# An antibody interface on the helical face of an ATP-cone domain

A methionine projecting from a helix, with small residues, an isoleucine and charged side chains around it, distinguished the site studied here. The target was an ATP-cone domain-containing protein from the Microgenomates group, and the binder was an antibody Fv.

Target sequence: MDLQVQKKDGTLQPFDRSKISAGVMRSGAGIEEAENVTGQVETWAQGAAQNGVVGATELRAKVLEVLKTVNPTAGTAFESYQKPVVEPVEPESQPQV

Starting design: VH: QVQLVQSGAEVKKPGASVKVSCKASGYTFTSYAIHWVRQAPGQGLEWMGYIEPKSGETKYAQNFQDRVTMTRDTSISTAYMELSRLRSDDTAVYYCARSFLIGDSYFIIVYWGQGTTVTVSS VL: DIVMSQSPSSLSASVGDRVTITCKSSQSKEQLELLGRLVAWYQQKPGKSPKLLIYWGDRLQSGVPDRFSGSGSGTDFTLTISSLQPEDFATYYCQQLSSPATFGQGTKLEIK

In silico complex, binder last:
């Protein structure tokens, strides 16, 4: 399935498990937790997509929801994370995962 | 529990080919790359390449690119590595391993098969 | 290509010692959100597969004792065992987390 993520500026990017995993692990989750979160989020995104598209804001919210359940400390860190200055602010490629 | 089970030891003559299998269980096979890494006797670990099981896409280490073929059969959750035109210095233990992709091209190699000994002797 | 140089190639130590193994990359490859964390460490005992110990420079893999730790950034990385145990005598490898994956040549840790 060719799932797409619609960014705030309206552009589409492919759904990318590795970006979710990187953001979750940057927030302190371990490998198994990141696999768990990414898998649950991907399953949800497949069901929530409309015409194969899920919004980036909704995707980030779902990542946070699942992560807080799996690893509350990592969830708090993920919620407060801001992208480093050198990365583009817009258009966002993924929620801050 | 993630498990990678490899085919048994092989003894080959120079010039032959060997095909090693790696059967995965305990996870969704198509969600993670399978890497192949070998280790000659008394030597370190040498990365050979990976396959993405969903697409079948491969990347090979440059010094193996003309002799290695990596394939998979998603119906039985099995990856394969075939090395052709074998030489005595291909004698090694060959490992399959499952990775976890982070970002565009960064792999954590997490779970390893038990290894398959391939001996190449005249 | 990136070369990962480990030192020392072998090391003799006693149970209870603090042990440090270093690994140097010939170049830095960094993504901003992964800043200096592109190294993993593996333990391998004779006749066994490698076992992941440390990933992302300093993260402990599940089930690994907390006497193991990783540190470093840029091109210089360190694995430390704070109080060596009998089961820690093994060969240790660093690996840069990139494609192609590049392993150090190994450090054999032996009982003194």
């Amino acid at each position: 399935m060719d799932l797409q993520v619609q960014k705030k500026d309206g552009t589409l990017q492919p759904f990318d498990r590795s970006k979710i995993s990187a953001g979750v692990m940057r927030s302190g989750a371990g490998i198994e937790e990141a696999e768990n979160v990414t898998g649950q989020v991907e399953t949800w995104a497949q069901g929530a997509a409309q015409n194969g598209v899920v919004g980036a804001t909704e995707l980030r919210a779902k990542v946070l929801e699942v992560l807080k359940t799996v690893n509350p400390t990592a969830g708090t860190a993920f919620e407060s994370y801001q992208k480093p200055v050198v990365e583009p602010v817009e258009p966002e490629s993924q929620p801050q995962v | 529990q993630v498990q990678l089970v490899q085919s048994g030891a092989e003894v080959k003559k120079p010039g032959a080919s060997v095909k090693v299998s790696c059967k995965a269980s305990g996870y969704t096979f198509t969600s993670y790359a399978i890497h192949w890494v070998r280790q000659a006797p008394g030597q370190g670990l040498e990365w050979m390449g990976y396959i993405e099981p969903k697409s079948g896409e491969t990347k090979y280490a440059q010094n193996f690119q003309d002799r290695v073929t990596m394939t998979r059969d998603t119906s039985i959750s099995t990856a394969y590595m075939e090395l052709s035109r074998l030489r005595s210095d291909d004698t090694a233990v060959y490992y399959c391993a499952r990775s976890f992709l982070i970002g565009d091209s960064y792999f954590i190699i997490v779970y390893w098969g038990q290894g398959t000994t391939v001996t190449v002797s005249s | 290509d990136i070369v990962m140089s480990q030192s020392p190639s072998s090391l003799s130590a006693s149970v209870g010692d603090r042990v440090t193994i270093t690994c140097k990359s010939s170049q830095s490859k960094e993504q901003l959100e992964l800043l200096g964390r592109l190294v993993a460490w593996y333990q391998q005992k004779p006749g066994k597969s490698p076992k992941l110990l440390i990933y992302w420079g300093d993260r402990l893999q599940s089930g690994v004792p907390d006497r193991f730790s990783g540190s470093g950034s840029g091109t210089d990385f360190t694995l430390t065992i704070s109080s060596l145990q009998p089961e820690d005598f093994a060969t240790y490898y660093c690996q840069q987390l990139s494609s192609p994956a590049t392993f150090g040549q190994g450090t054999k840790l032996e009982i003194k």

All structures were predicted, and each effect came from comparing computed interfaces rather than from measurement. Heavy- and light-chain residues carry the prefixes H: and L:, while target residues have none. Numbering is sequential along each chain and follows no antibody scheme.

In the starting model, CDR-H3 lay across S18, A22, M25 and I31. CDR-H1 met R17 and E35, and the region around CDR-L2 reached from M25 to E32. Each variant was made from, and compared with, the parent sequence, meaning the best design up to that point.

## CDR-H3 and the light-chain edge

The first variant was H:G103A + L:E33D. The glycine's backbone had hydrogen-bonded to S18, and the glutamate had grazed R26. The pair was predicted to be tolerated but offered no gain and was not kept. Neither new residue held a steady contact, suggesting that the old ones were dispensable in this setting.

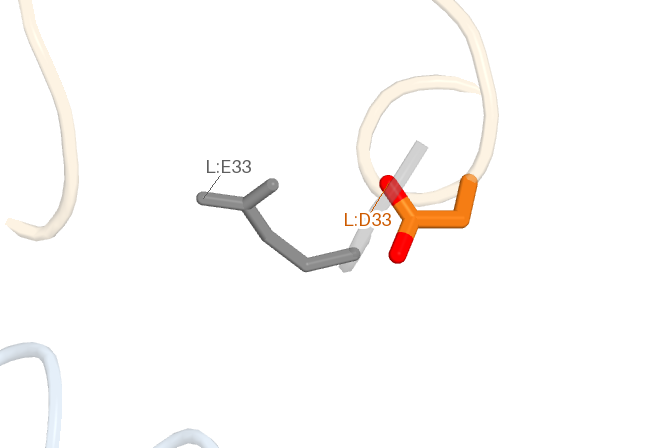
L:E33D with the old binder laid onto the new pose, old side chain in gray and new in orange; target residues, blue in close-ups, are too distant to be drawn. Each close-up shows one of several predicted models, with close polar atoms joined by dashes; the text follows the consensus of the predictions, so the two can differ.

H:F100E + H:I102V altered a phenylalanine nestled among S21, M25, I31, A34 and E35, and an isoleucine resting on A22 and M25. Computed binding went down sharply. H:V102 kept the isoleucine's partners, whereas H:E100 lost the ring's packing and brought a negative charge close to E35. The glutamate was the likelier cause, although it was not tested alone.

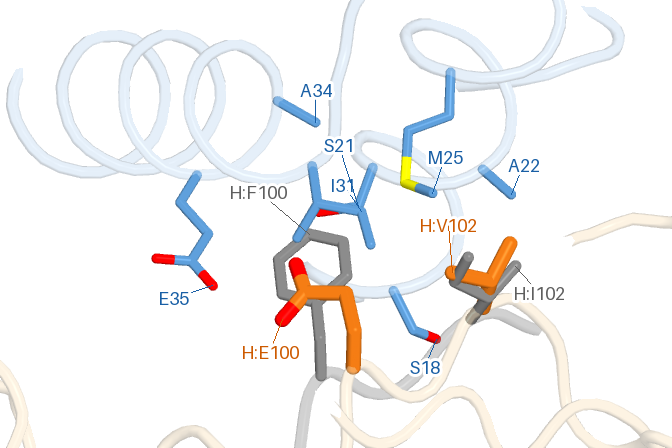
H:F100E + H:I102V with target residues S18, S21, A22, M25, I31, A34 and E35.

## CDR-L2 and the target loop

In L:Q61R + L:S62K, basic residues replaced a glutamine hydrogen-bonded to E32 and a serine that just reached it. Predicted affinity was essentially unchanged, and the parent sequence stood. L:R61 formed a salt bridge with E32, while L:K62 remained marginal. An exposed ion pair competes with water and may have been worth no more than the hydrogen bond it replaced.

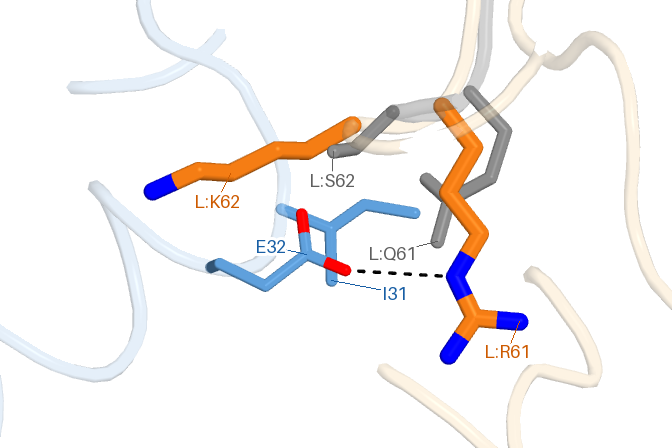
L:Q61R + L:S62K beside target I31 and E32.

L:R59L removed an arginine that donated hydrogen bonds to the backbone of M25 and A29. This variant was predicted to bind more weakly. The leucine only brushed A29, the pose shifted, and the contacts of H:I108 with I31 and L:W56 with M25 disappeared. A leucine side chain cannot hydrogen-bond, so the arginine may have helped position its neighbours in this parent sequence.

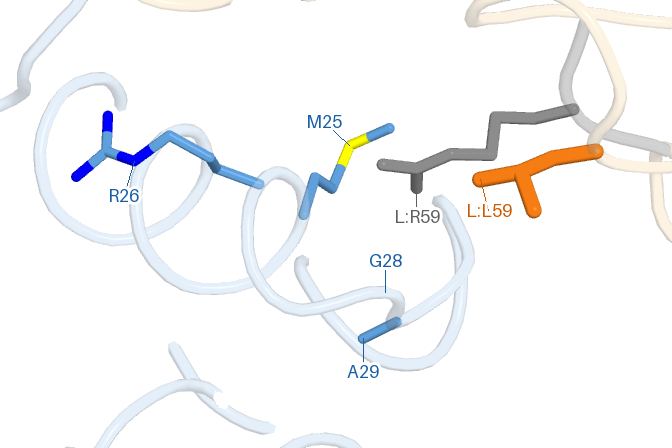
L:R59L with target M25, R26, G28 and A29.

H:I102N + L:Y55M + L:W56Y + L:Q61K covered a broader patch. H:I102 had touched A22 and M25, L:W56 had leaned on M25, and L:Q61 had bonded to E32. The framework residue L:Y55 had lain against M25 and I31 while hydrogen-bonding to the I31 backbone. The combination was predicted to be severely damaging. No reliable pose emerged, so disruption of the packing around M25 was only a plausible explanation.

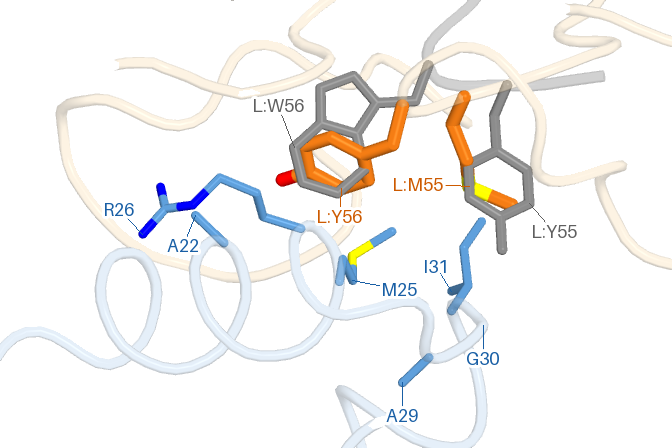
L:Y55M + L:W56Y with target A22, M25, R26, A29, G30 and I31.

## Around R17, S18 and E35

H:L101K exchanged a CDR-H3 leucine lying against S18 for lysine. It was expected to enhance affinity and entered the parent sequence. The lysine still rested on S18, as its long aliphatic stem allows. A charged tip may have suited this polar spot, but the contacts themselves did not explain the gain.

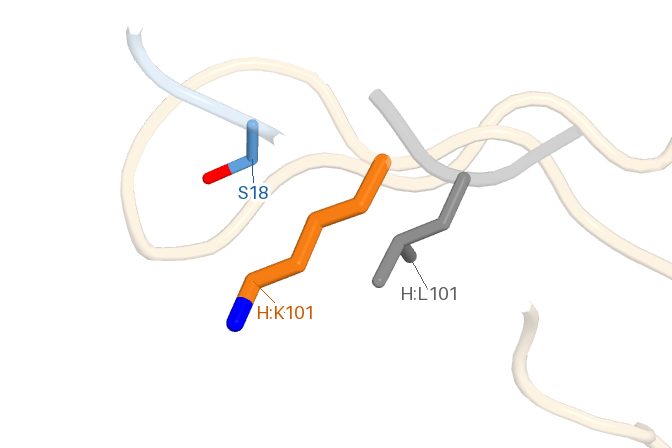
H:L101K beside target S18.

Next came H:Y32R + H:R98T + H:Y106P + L:E30D. H:Y32 had hydrogen-bonded to R17 and lain against E35, H:R98 had formed a salt bridge with E35, and the other two had no stable partners. The set was expected to hurt greatly. In a shifted pose, H:R32 paired with E35, H:T98 made no lasting contact, and H:D104 left the vicinity of D16. The replacement salt bridge evidently did not make up for the combined changes.

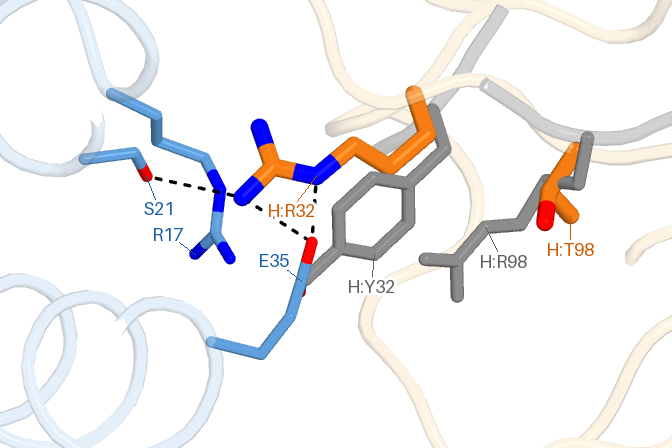
H:Y32R + H:R98T with target R17, S21 and E35.

H:Y32R alone isolated the change to the tyrosine spanning R17 and E35. Computed binding went down, though less steeply. The arginine again paired with E35, but it also approached R17, and the pose moved. A position between opposite target charges probably made a poor home for arginine, which attracted one while repelling the other.

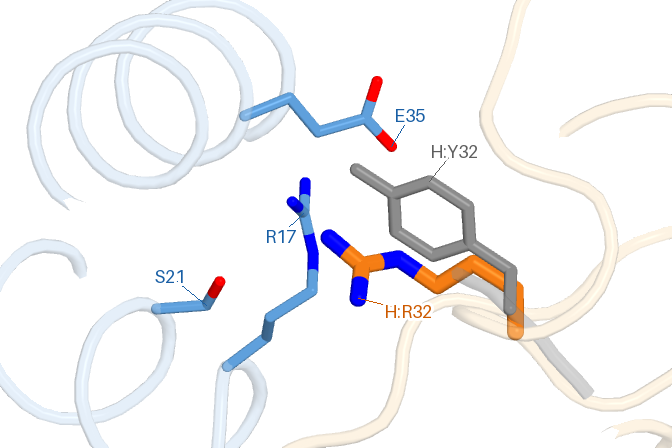
H:Y32R with target R17, S21 and E35.

H:R98N + L:R59D replaced both the arginine paired with E35 and the one bonded to the backbone of M25 and A29. Much weaker binding was predicted, and the antibody could not be placed with confidence. Losing polar anchors on both chains may have been responsible, but their shares could not be separated.

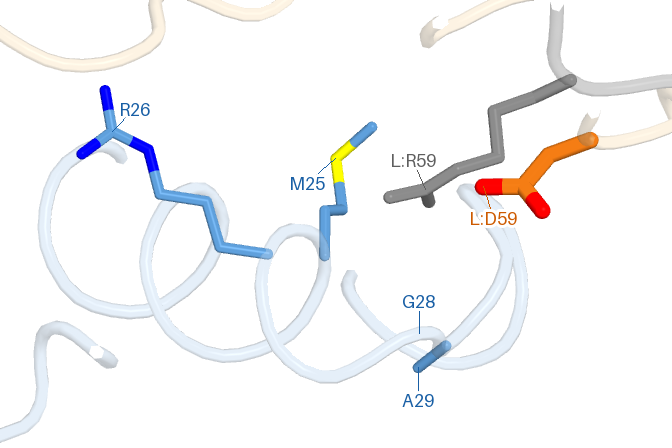
L:R59D with target M25, R26, G28 and A29.

## CDR-H3 and its neighbouring loops

H:D104K reversed the charge of an aspartate lying near the acidic D16 and E92. The substitution was predicted to be neutral and was not carried forward. The lysine made only glancing contact with E90, so the apparent repulsion had probably cost little.

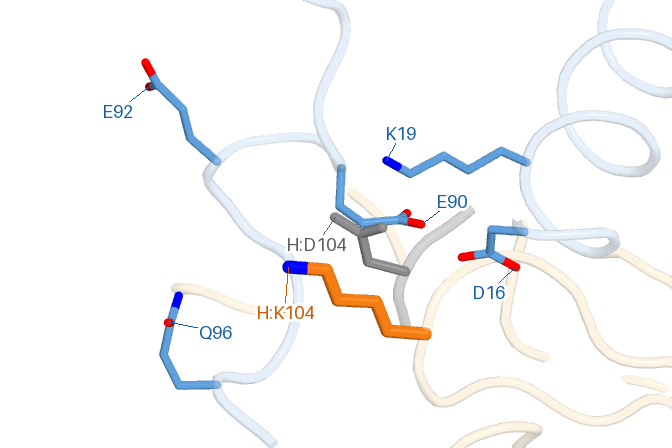
H:D104K with target D16, K19, E90, E92 and Q96.

H:Y32F + H:F100L removed the hydroxyl from the tyrosine at R17 and E35, and shrank the side chain set among S21, M25, I31, A34 and E35. The pair was predicted to be advantageous and joined H:K101 in the parent sequence. H:F32 stayed against E35 without the bond to R17, H:L100 touched I31 and E35, and H:I102 lost M25. These sparser contacts did not explain the improvement, and neither substitution could be credited alone, although both left their positions uncharged and able to pack.

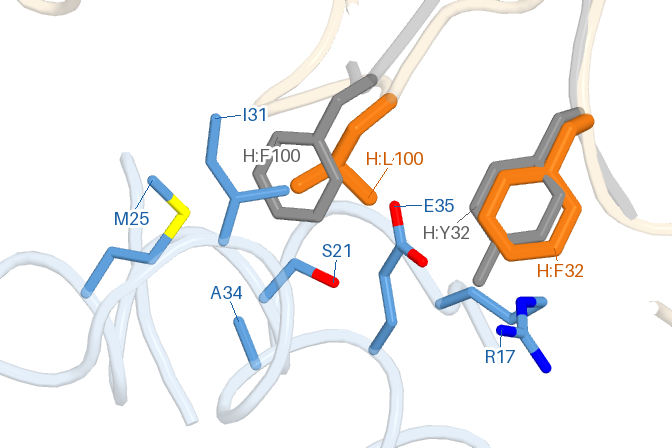
H:Y32F + H:F100L with target R17, S21, M25, I31, A34 and E35.

H:L100I + L:L32K + L:W56F + L:R59V changed the leucine on I31 and E35, a CDR-L1 leucine with no steady partner, the tryptophan on M25 and the arginine bonded to the target backbone. Computed binding stayed about level, and the variant was set aside. The pose shifted, with H:I100 on E35, L:F56 on M25, L:V59 disengaged and H:I102 newly against S21. The bonds from L:R59 thus appeared dispensable in some surroundings, perhaps because repacking compensated.

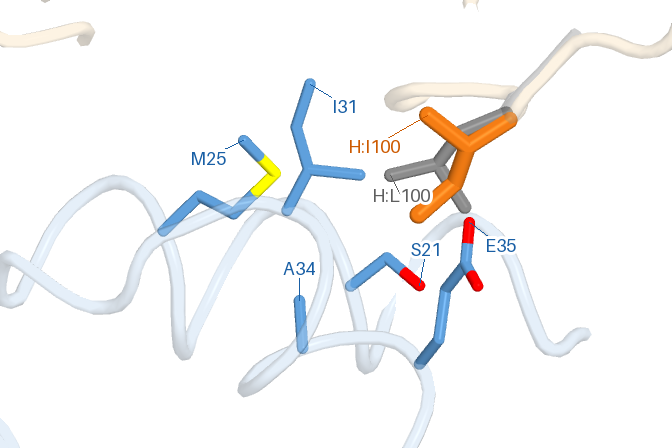
H:L100I with target S21, M25, I31, A34 and E35.

H:S31N enlarged a CDR-H1 serine that rested against R17. It was predicted to be tolerated, without benefit, and the parent sequence was retained. Asparagine met R17 too, suggesting that either small polar residue would serve.

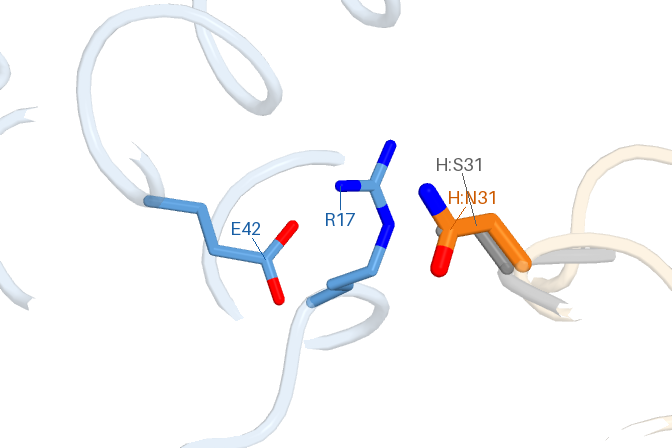
H:S31N with target R17 and E42.

H:D104L + H:Y106A + L:Q31H + L:Y55K involved the aspartate near D16, a tyrosine without stable contacts, a glutamine touching P88 and the framework tyrosine on M25 and I31. It was expected to reduce affinity greatly, and no dependable pose was found. Placing lysine against the hydrophobic patch was a reasonable suspect, though the other substitutions could have contributed.

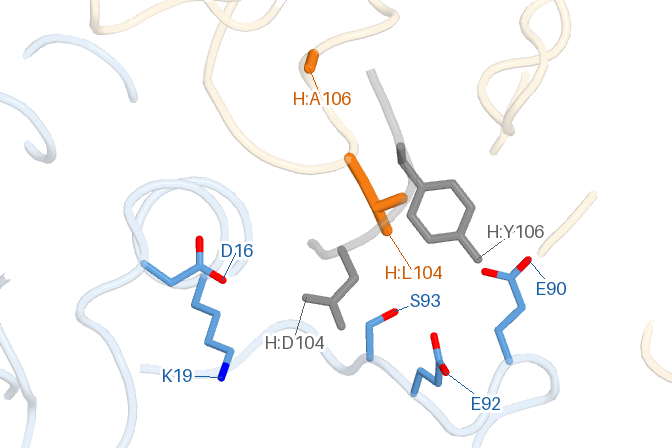
H:D104L + H:Y106A, laid onto the earlier design's pose, with target D16, K19, E90, E92 and S93.

In H:S31N + H:I102V + H:Y106I + L:E33D, the outgoing serine had touched R17 and the isoleucine A22. The tyrosine had no regular partner, while the glutamate by then formed a salt bridge with R26 and lay against P84. This variant was predicted to bind more tightly and became the parent sequence.

H:N31 stayed on R17, H:V102 reached both A22 and M25, and H:I106 remained unengaged. L:D33 only skimmed R26 and Y81, and L:R59 lost its bond to the M25 backbone, but H:I108 gained M25 and L:L35 gained R26. Better packing around the methionine may have outweighed the polar losses, although no single substitution could be given the credit.

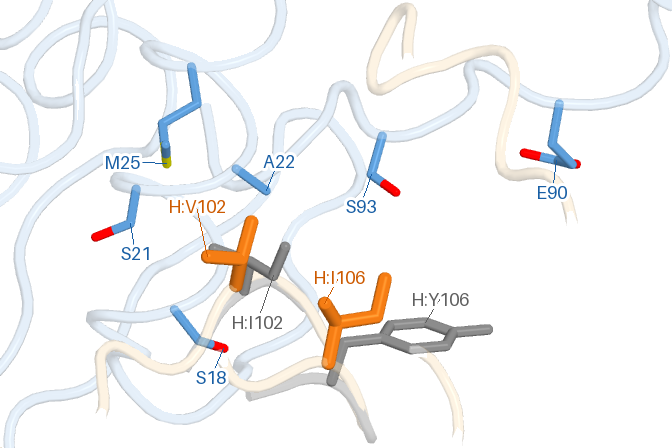
H:I102V + H:Y106I with target S18, S21, A22, M25, E90 and S93.

## CDR-H2 and the flanks of the site

H:E57D shortened a CDR-H2 glutamate that had no persistent contact with the target. Computed binding hardly moved, and the substitution was not adopted. The aspartate likewise found no partner, consistent with a position outside the interface.

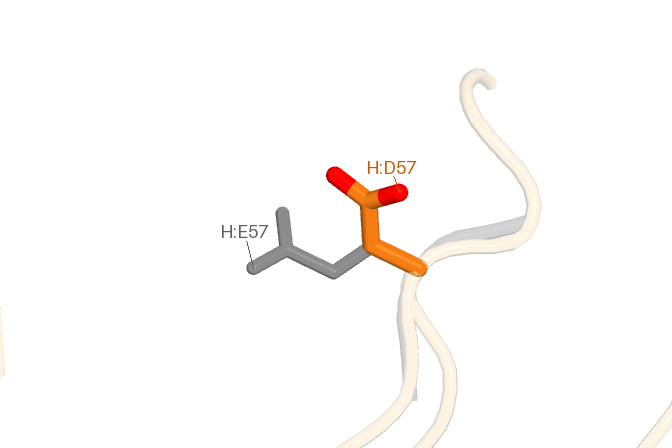
H:E57D, with no target residue near enough to be drawn.

H:R98N + L:Y55L + L:W56L + L:R59Q replaced the partner of E35, the tyrosine on M25 and I31, the tryptophan on M25 and an arginine now bonded to the G28 backbone. The predicted damage was large. H:N98 and L:L56 lost steady contact, while L:L55 and L:Q59 scarcely reached M25 and R26, respectively. As the pose shifted, H:V102 left M25 and H:G103 lost its bonds to S18. The leucines may have been poor substitutes for broad aromatic faces, but the lost salt bridge could have mattered as much.

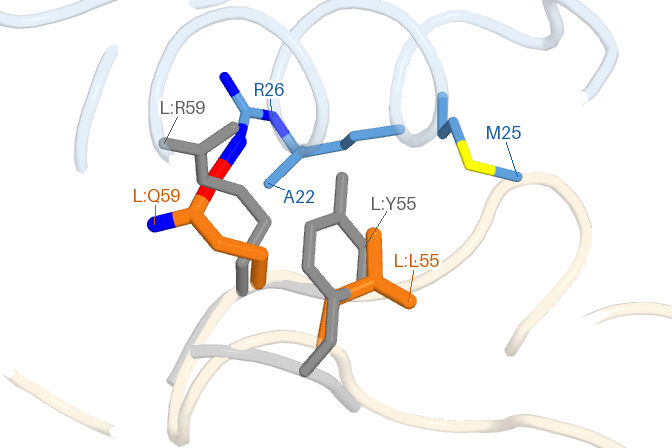
L:Y55L + L:R59Q, with the old binder laid onto the new pose, beside target A22, M25 and R26.

H:N31W + H:K54I + H:V110A + L:R59L altered the asparagine on R17, a lysine grazing E42, the valine against I31 and the arginine bonded to G28. Far weaker binding was predicted. H:W31 touched R17 and G39, but H:I54 made no steady contact, H:A110 and L:L59 only just reached I31 and M25, respectively, and H:V102 lost M25. Extra bulk at the rim apparently could not offset thinner central packing and the lost backbone bond.

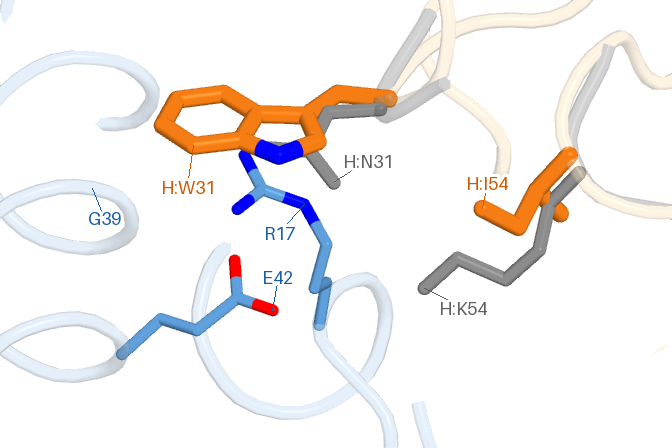
H:N31W + H:K54I with target R17, G39 and E42.

## The interface as a whole

The best design overall carried H:S31N + H:Y32F + H:F100L + H:L101K + H:I102V + H:Y106I + L:E33D. It was predicted to bind far more tightly than the starting design, with a confidently modelled interface.

Final design: VH: QVQLVQSGAEVKKPGASVKVSCKASGYTFTNFAIHWVRQAPGQGLEWMGYIEPKSGETKYAQNFQDRVTMTRDTSISTAYMELSRLRSDDTAVYYCARSLKVGDSIFIIVYWGQGTTVTVSS VL: DIVMSQSPSSLSASVGDRVTITCKSSQSKEQLDLLGRLVAWYQQKPGKSPKLLIYWGDRLQSGVPDRFSGSGSGTDFTLTISSLQPEDFATYYCQQLSSPATFGQGTKLEIK

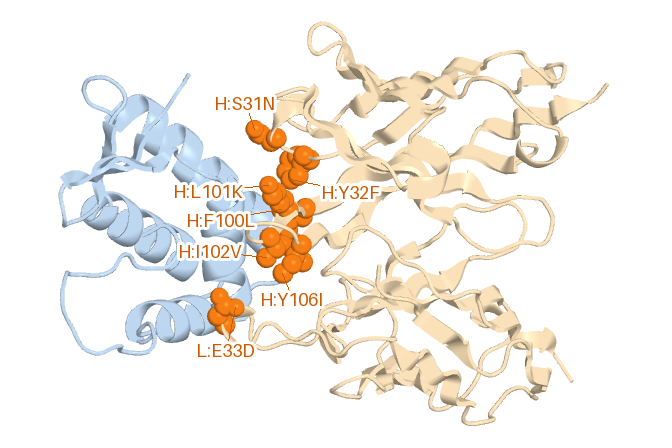
The whole final complex, with the target in pale blue, the binder in pale orange and side chains that differ from the start as orange spheres.

The predictions favored a nonpolar cover over A22, M25 and I31, supplied by aliphatic side chains at H:L100, H:V102, H:I108 and H:V110 and by aromatic rings at L:Y55 and L:W56. Fit appeared to matter more than size, since the smaller H:L100 and H:V102 both arrived in improved combinations. Around this centre, the models favored H:R98 paired with E35, an uncharged ring at H:F32, a small polar residue at H:N31 and lysine at H:K101 beside S18. Hydrogen bonds from H:G103, L:R59 and L:Q61 completed the interface, although each of these residues was replaced in a tolerated combination, and only L:R59 was shown to matter when changed alone.

The predictions argued against an acid in place of H:L100 near E35, arginine in place of H:F32 near R17, and leucine in place of L:R59. Every variant lacking H:R98 or L:Y55 fared far worse, always alongside other substitutions, so the cautious choice was to keep both. Adding positive charge near E32 or reversing the charge of H:D104 brought no computed gain.